# Fitting an antibody to a DUF771 domain-containing protein

The site on this DUF771 domain-containing protein mixes hydrophobic side chains with charges and exposed backbone. A binder must cover the greasy patches while compensating any polar group it takes away from water. Here the binder is an antibody Fv, changed step by step.

Target sequence: MSQTLTVTIPDTHVLIPKVELEKLISKTLPVTWTMEDLIQESKLSRYLIFKRILEVPRFNKYLKENGIWFEGQGGSSSHYFDAELMRKFLKDYKKEIYNG

Starting design: VH: EVQLLESGGGLVQPGGSLRLSCAASGFLFGYFWMSWVRQAPGKGLEWVSSINPEGNLTYYADSVKGRFTISRDNSKNTLYLQMNSLRAEDTAVYYCARIDVMRRFYWMYMAVWGQGTTVTVSS VL: QAVLTQPASLSASPGASASLTCTLRSGFNVGDYNIYWYQQKPGSPPQYLLRYKSDSDKQQGSGVPSRFSGSKDASANAGILLISGLQSEDEADYYCMIVDLLVLVFGGGTKLTVL

The predicted pose of the binder on its target:
């Protein structure tokens, strides 16, 4: 037996599907890069990203403590990065990353 | 070291006001969503409010809408909660929390918590 | 309005497993939500344990032992926190949480006693 609920929508409001509202709200959240995005944006290979950034102890600590680097858990080596903060990191540490 | 330290709790009469502060250190405060979560004596956790990094998007639990205002001063690495028209049911420990967000998977969670500050609303 | 319901208490023996449930209100599908779990010991703030959406979409909190894991029971519309190999330090209050349109909703919490 179905139940019908009647509600009044004010003239200043519209109904949209919850999925569409979730999409709009999600755009207020920080953009996420994959490893492939980081490779493209940094112009560094995956190998060099690990060697010069992720495996450098002070950078590892910085990226983890600031919630910039997320490691996946599902048996894959998935890596995700906060795009804005990772771009700032690459700019702030450009000399150490690219000249060394 | 990542730290959050709340202050400003105290005893206040119903109808009164209080302003809580949360001092942040050891991370890039201005880039994080922040939240307040409260816990009444012997009760569970209740989310109170959240604010985005820029401070221009705010969200409130229905129980506090119109009475509480979340704000931040990124130059001072400080989060605030202005509590007006306080009621007995607002009595709780108030925690400041850093929200870690990942848009790709639509997740938001409180990764870092302060030790809390106690607010008591009593005649 | 999303509501999460947890049993108030649960007891289990050292070395056993505990299965803590977090039931989502009728009208909401647990399959659509990340279920977040927090642990709180007396006198301390909560600590993030893990997130579970699916076996391919989950996250363990930093330093959280692998004996803590998440799952879902679709028939009960519930998230589940499994704690295996129970230790005395696992005695704590456990809270589930969801995010619905940027509104954060906690369950009422479960007090786990290890005895």
């Amino acid at each position: 037996m179905s139940q019908t609920l009647t509600v009044t929508i004010p003239d200043t409001h519209v109904l949209i599907p919850k999925v569409e509202l979730e999409k709009l709200i999600s755009k207020t959240l920080p953009v996420t890069w994959t490893m492939e995005d980081l490779i493209q944006e940094s112009k560094l290979s995956r190998y060099l990203i690990f060697k010069r950034i992720l495996e450098v102890p002070r950078f590892n600590k910085y990226l983890k403590e600031n919630g910039i680097w997320f490691e996946g858990q599902g048996g894959s080596s998935s890596h995700y990065f906060d795009a804005e903060l990772m771009r700032k990191f690459l700019k702030d540490y450009k000399k150490e990353i690219y000249n060394g | 070291e990542v730290q959050l330290l709340e202050s400003g709790g105290g005893l206040v009469q119903p109808g009164g006001s209080l302003r809580l502060s949360c001092a942040a250190s050891g991370f890039l405060f201005g880039y994080f969503w922040m939240s307040w979560v409260r816990q009444a004596p012997g009760k569970g956790l209740e989310w109170v409010s959240s604010i985005n990094p820029e401070g221009n998007l705010t969200y409130y639990a229905d129980s506090v809408k119109g009475r509480f205002t979340i704000s931040r001063d990124n130059s001072k690495n400080t989060l605030y909660l202005q509590m007006n028209s306080l009621r007995a049911e607002d009595t709780a420990v108030y925690y400041c929390a850093r929200i870690d967000v990942m848009r790709r998977f639509y997740w938001m969670y409180m990764a870092v918590w302060g030790q809390g500050t106690t607010v008591t609303v009593s005649s | 309005q999303a509501v999460l319901t947890q049993p108030a208490s649960l007891s289990a023996s050292p070395g056993a497993s505990a299965s803590l449930t977090c039931t989502l209100r009728s009208g909401f599908n647990v399959g659509d939500y990340n279920i977040y779990w927090y642990q709180q010991k007396p006198g301390s703030p909560p600590q993030y344990l893990l997130r579970y959406k699916s076996d391919s979409d989950k996250q363990q909190g930093s330093g959280v032992p692998s004996r803590f894991s998440g799952s879902k029971d679709a028939s009960a519309n519930a998230g589940i926190l499994l704690i295996s190999g129970l230790q005395s330090e696992d005695e704590a209050d456990y809270y589930c949480m969801i995010v619905d349109l940027l509104v954060l909703v906690f369950g009422g919490g479960t007090k786990l006693t290890v005895l």

All structures and outcomes are computed predictions, not measurements, and real binding may differ. H: and L: mark the antibody's heavy and light chains, and unprefixed residues are the target's. Numbering is sequential along each chain. Each step is compared with the parent sequence, the best design so far.

## The heavy-chain loops

Problem: What does H:Phe27His + H:Phe105Trp do?

Solution: It is predicted to weaken binding greatly. In the parent sequence, H:Phe27 grazes Asn66 and H:Phe105 rests against Tyr80. The variant cannot be placed reliably, so neither change can be singled out.

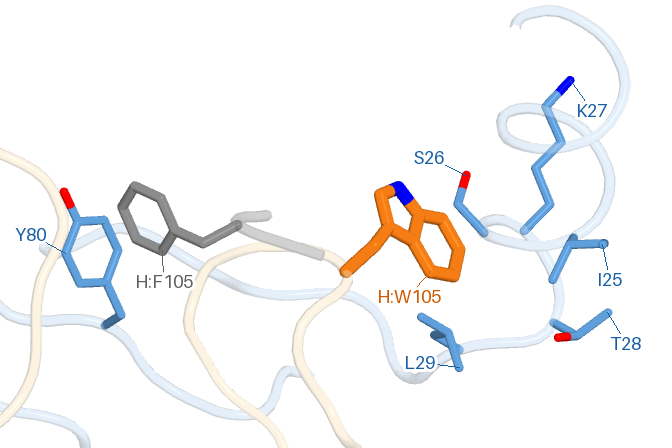
H:Phe105Trp overlaid on the parent's pose near Ser26, Leu29 and Tyr80, with the old side chain gray, the new orange and target residues blue. Throughout, dashed lines are the polar contacts of just the one model drawn; some don't hold up in repeat predictions, and the text doesn't count them.

Problem: How does H:Trp33Gly + H:Arg104Thr fare?

Solution: Predicted affinity falls. H:Trp33 covers Leu29, while H:Arg104 lies against Thr32 and Tyr80 and hydrogen-bonds to Thr32 through its backbone. Smaller residues may sacrifice that packing, though the new arrangement is uncertain.

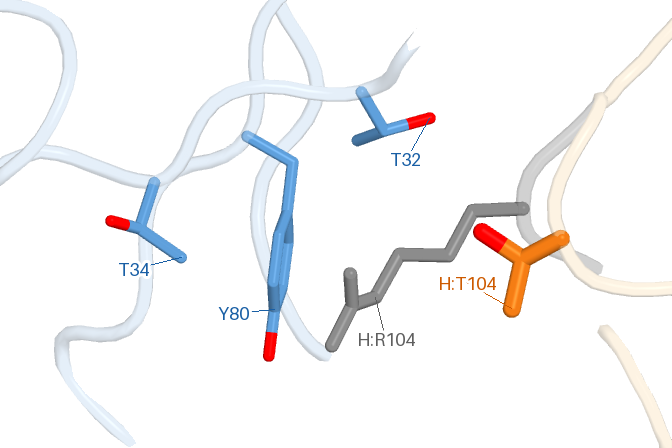
H:Arg104Thr beside Thr32, Thr34 and Tyr80.

Problem: What follows from H:Leu28Asn alone?

Solution: The variant is a poorer predicted binder. The leucine touches Leu85, and its backbone hydrogen-bonds to Asn66. No dependable pose emerges, but asparagine is similar in size, suggesting that hydrophobicity matters here.

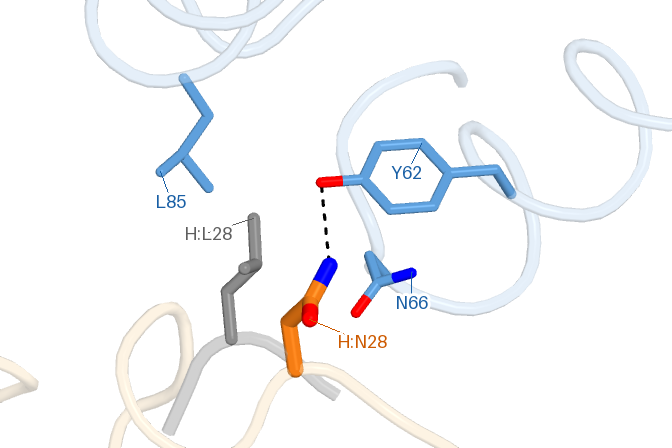
H:Leu28Asn near Tyr62, Asn66 and Leu85.

Problem: What about H:Leu28Asp + H:Phe105His?

Solution: The modelled interface deteriorates sharply, leaving no trustworthy placement. The residues facing Leu85 and Tyr80 both become more polar, and burying aspartate's charge would probably be costly.

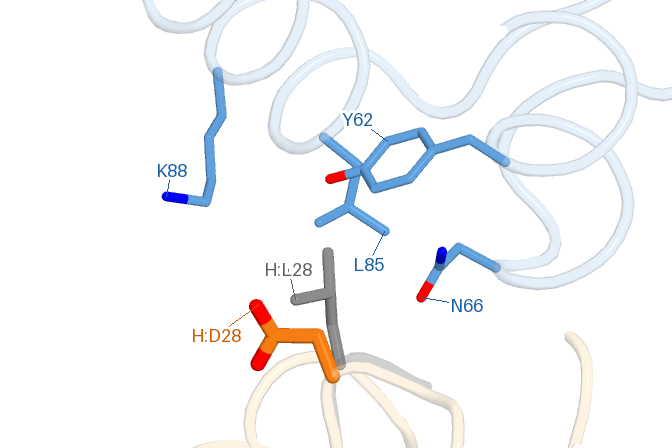
H:Leu28Asp overlaid on the parent's pose near Asn66, Leu85 and Lys88.

Problem: What does the charge reversal H:Arg98Asp bring?

Solution: Predicted affinity falls steeply. The arginine donates a hydrogen bond to the backbone of Glu65. Aspartate cannot do so and might repel that glutamate, although its own contacts are unresolved.

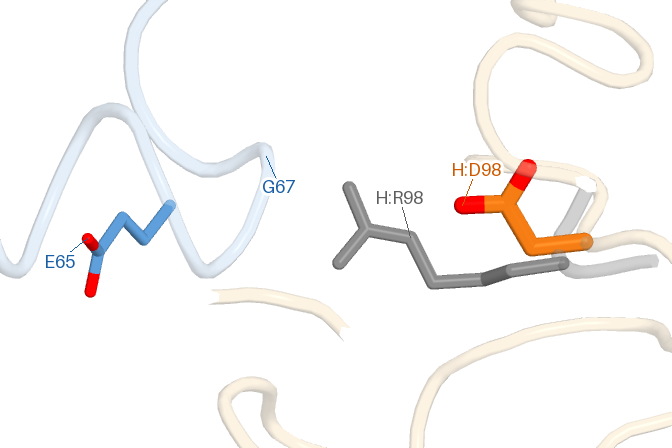
H:Arg98Asp overlaid on the parent's pose beside Glu65 and Gly67.

## Around Pro30 and Thr32

Problem: How does H:Trp33Tyr + H:Arg104Tyr compare?

Solution: It is about level by the score and is not kept. H:Tyr33 retains Leu29, adds Pro30 and hydrogen-bonds to the Thr28 backbone. H:Tyr104 loses the bond to Thr32 but lies against Thr32, Thr34 and Tyr80. Gains and losses may cancel.

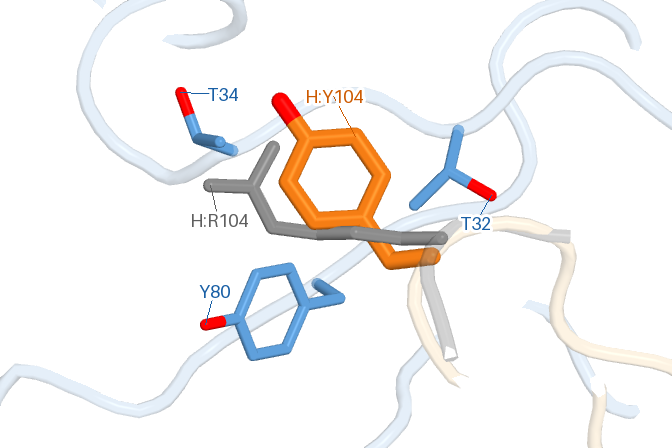
H:Arg104Tyr with Thr32, Thr34 and Tyr80.

Problem: What comes of H:Val101Tyr + L:Asp100Asn?

Solution: Predicted binding hardly moves, so the parent sequence stays. H:Tyr101 keeps Pro30 but loses Leu29. L:Asn100 trades a salt bridge to Lys18 for a hydrogen bond, perhaps offset by removing a negative charge near Glu22.

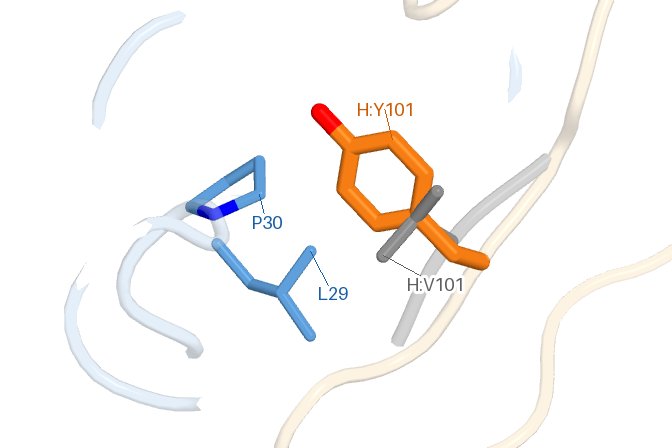
H:Val101Tyr beside Leu29 and Pro30.

## CDR-H1 and the target's helices

Problem: Where does H:Leu28Tyr + H:Asp100Glu rank?

Solution: It is inferior by the score, with no reliable pose. The original H:Asp100 only brushes Gly67. Tyrosine may fit less well than leucine beside Leu85, but the two effects cannot be separated.

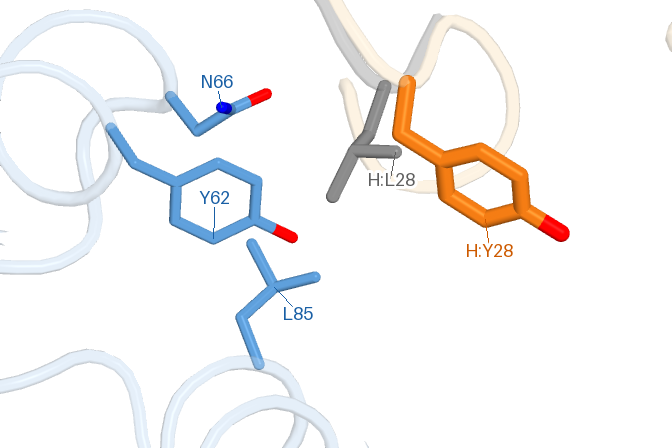
H:Leu28Tyr overlaid on the parent's pose near Tyr62, Asn66 and Leu85.

Problem: What happens with H:Leu28Asp + H:Arg104Tyr?

Solution: The pair is predicted to weaken binding greatly, and its contacts are uncertain. Since H:Tyr104 is tolerated alongside H:Tyr33, suspicion falls on the charge introduced near Leu85.

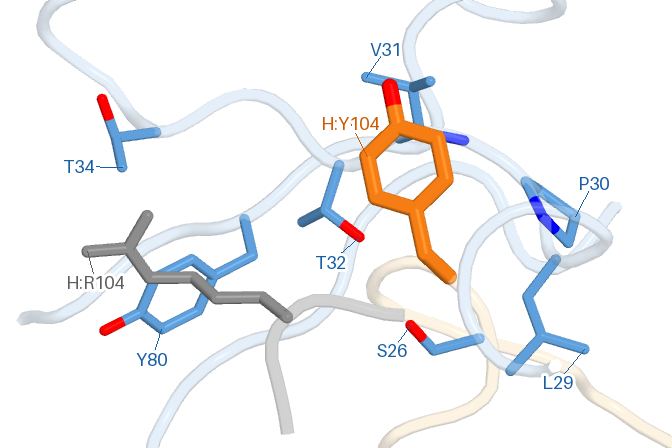
H:Arg104Tyr overlaid on the parent's pose near Ser26, Thr32 and Tyr80.

Problem: And with H:Leu28Ser + H:Arg104Tyr?

Solution: This is also a much poorer predicted binder, without a credible placement. Serine is neutral, so charge alone cannot be the explanation. Losing leucine's hydrophobic shape fits every replacement tried at this position.

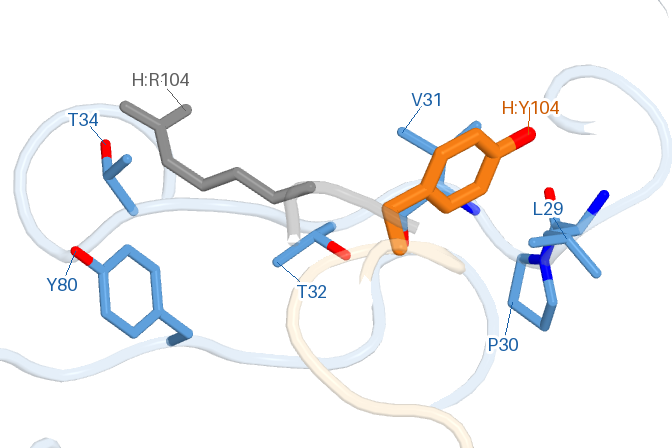
H:Arg104Tyr overlaid on the parent's pose near Pro30, Thr32 and Tyr80.

Problem: What is the effect of H:Phe32Lys?

Solution: The modelled interface improves greatly, and the change enters the parent sequence. Phenylalanine simply leans on Asn66, whereas lysine hydrogen-bonds to the backbones of Asn66 and Gly67. Its ammonium group probably suits carbonyls exposed at this helix end. Elsewhere, H:Asp100 meets Phe70, and H:Arg103 gains bonds to the Leu29 and Pro30 backbones.

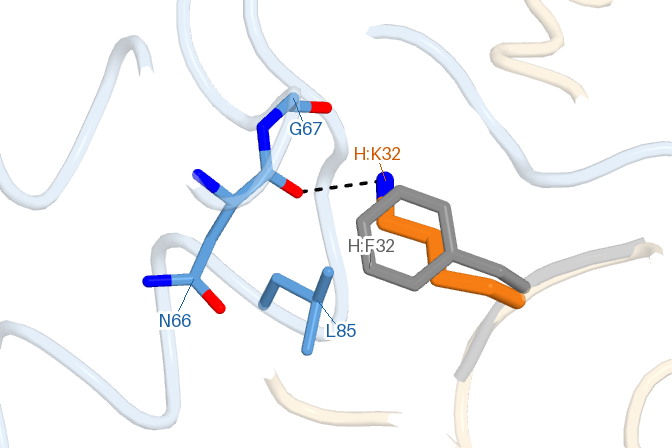
H:Phe32Lys with Asn66, Gly67 and Leu85.

## CDR-H3 and the light-chain flank

Problem: How does H:Arg103Phe + L:Tyr33Gln perform?

Solution: Predicted affinity falls sharply. H:Arg103 hydrogen-bonds to the backbones of Ser26, Lys27, Leu29 and Pro30, and to Thr32. Phenylalanine keeps much of the packing but none of these bonds, and L:Gln33 loses tyrosine's bond to Lys18. These losses seem to outweigh a new contact between H:Tyr106 and Glu22 and relief of the repulsion at L:Asp100.

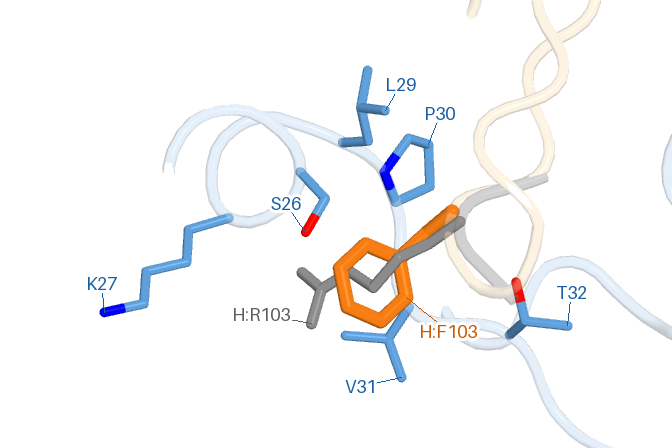
H:Arg103Phe among Ser26, Lys27, Leu29, Pro30, Val31 and Thr32.

Problem: What does H:Trp107Met + L:Ser56Gln yield?

Solution: It is predicted to strengthen binding, and both changes carry forward. Methionine preserves the contact with Phe70, while glutamine just reaches Gly74, where serine has no steady partner. H:Tyr109 now meets Phe70 and H:Tyr106 meets Leu29, perhaps because the loop settles closer, though neither change is tested alone.

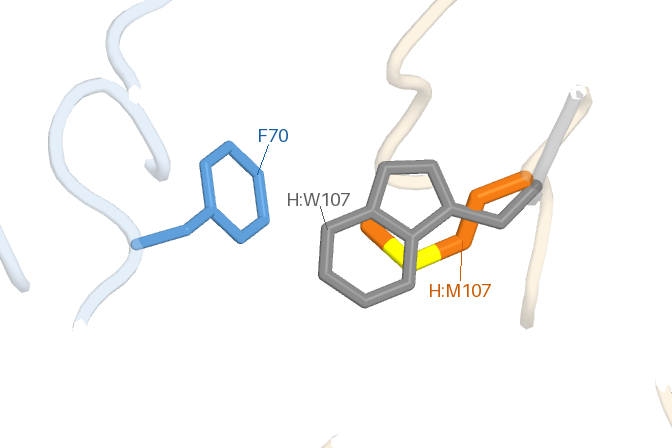
H:Trp107Met beside Phe70.

Problem: How about H:Tyr31Asn + L:Leu101Ile?

Solution: The modelled interface deteriorates. H:Asn31 keeps Leu85 but loses Glu84 and Lys88, and H:Leu28 also parts from Lys88. L:Ile101 holds Lys18, Leu21 and Glu22 but misses Ile25. Thinner packing on either helix could be responsible.

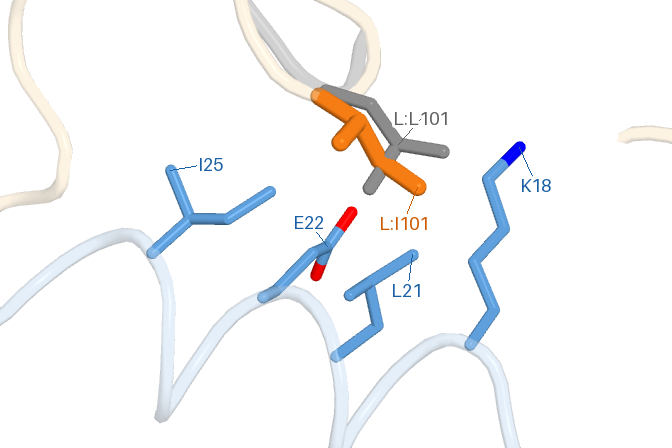
L:Leu101Ile with Lys18, Leu21, Glu22 and Ile25.

Problem: What results from H:Phe27Met + L:Lys58Gly?

Solution: Predicted affinity holds steady, and neither change is kept. H:Met27 remains peripheral, while L:Gly58 shifts a backbone hydrogen bond from Gly74 to Gln73. H:Leu28 swaps Lys88 for Leu85, H:Arg98 meets Asn66, and H:Lys32 loses its Gly67 bond, apparently an even exchange.

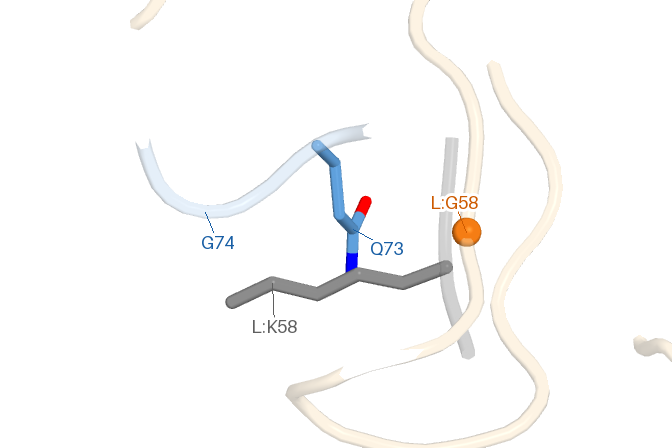
L:Lys58Gly beside Gln73 and Gly74.

## The patch from Ile25 to Pro30

Problem: What does H:Trp33Tyr do on its own?

Solution: It roughly ties by the score, leaving the parent sequence in place. Tyrosine exchanges Leu29 for Pro30 and bonds to the Thr28 backbone. H:Phe105 gains Gln73, while H:Lys32 releases Gly67. A new hydrogen bond need not bring a net gain.

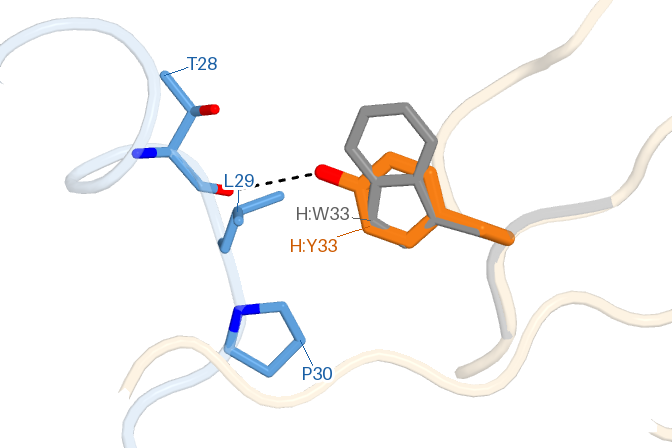
H:Trp33Tyr with Thr28, Leu29 and Pro30.

Problem: Where does H:Tyr106Phe + L:Asp55Ile stand?

Solution: It is a comparable predicted binder and is not carried forward. H:Phe106 keeps Ser26 but loses Leu29, suggesting that the hydroxyl is dispensable. The light-chain residue merely skims Gly75 instead of Gly74.

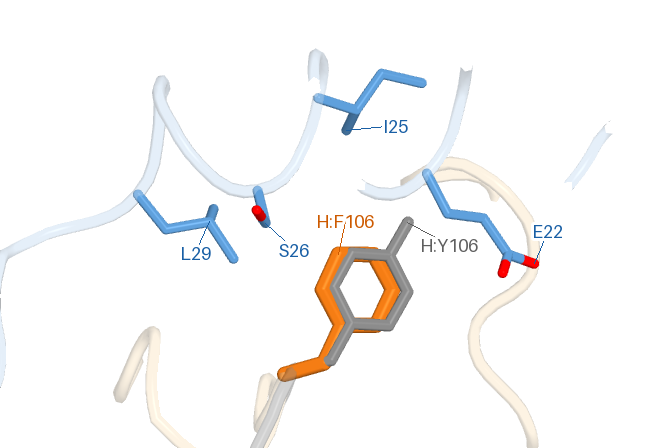
H:Tyr106Phe near Glu22, Ile25, Ser26 and Leu29.

Problem: What follows from H:Val101Ala + L:Leu102Met?

Solution: Predicted affinity rises, and both changes are kept. Alanine retains Pro30 and gives up Leu29, methionine takes over leucine's contact with Ile25, and H:Trp33 gains Thr28. A closer fit is possible, but the contacts do not clearly explain the gain.

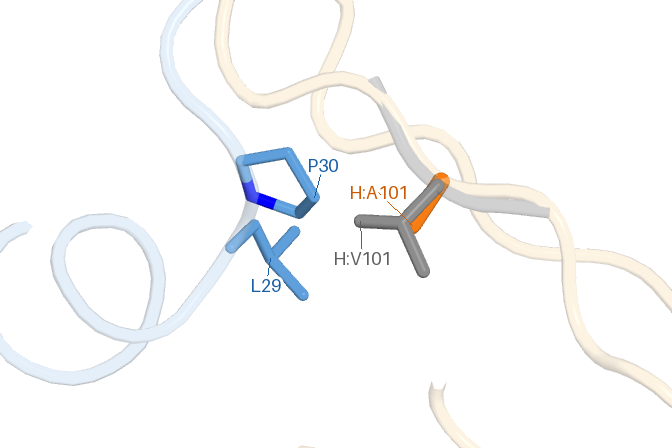
H:Val101Ala beside Leu29 and Pro30.

## The whole interface

The best design carries H:Phe32Lys + H:Val101Ala + H:Trp107Met + L:Ser56Gln + L:Leu102Met. It is far superior to the start by the score, and its interface is confidently modelled.

Final design: VH: EVQLLESGGGLVQPGGSLRLSCAASGFLFGYKWMSWVRQAPGKGLEWVSSINPEGNLTYYADSVKGRFTISRDNSKNTLYLQMNSLRAEDTAVYYCARIDAMRRFYMMYMAVWGQGTTVTVSS VL: QAVLTQPASLSASPGASASLTCTLRSGFNVGDYNIYWYQQKPGSPPQYLLRYKSDQDKQQGSGVPSRFSGSKDASANAGILLISGLQSEDEADYYCMIVDLMVLVFGGGTKLTVL

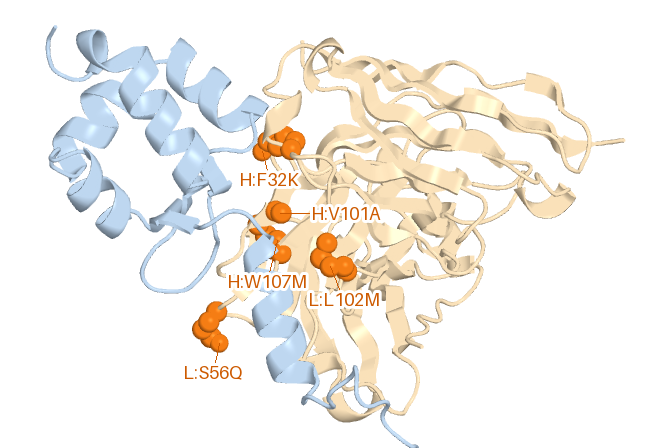
The final complex, with the target pale blue, the binder pale orange and side chains that differ from the start as orange spheres.

The predictions favor hydrogen-bond donors aimed at the target's backbone: H:Lys32 at Asn66 and Gly67, H:Arg98 at Glu65 and, on less direct evidence, H:Arg103 at Ser26, Lys27 and Leu29.

Around these donors they favor well-fitted hydrophobic packing. H:Leu28 and H:Tyr31 cover the helix bearing Lys88, L:Leu101 and L:Met102 meet Ile25, and H:Met102, H:Phe105 and H:Met107 cover the patch formed by Phe70 and Tyr80. Either tryptophan or tyrosine serves at H:33, and a small alanine suffices at H:101.

The predictions argue against a polar replacement for H:Leu28 or an aspartate at H:98. Paired changes also caution against removing the donors of H:Arg103 or stripping the aromatic rings from H:31 and H:33.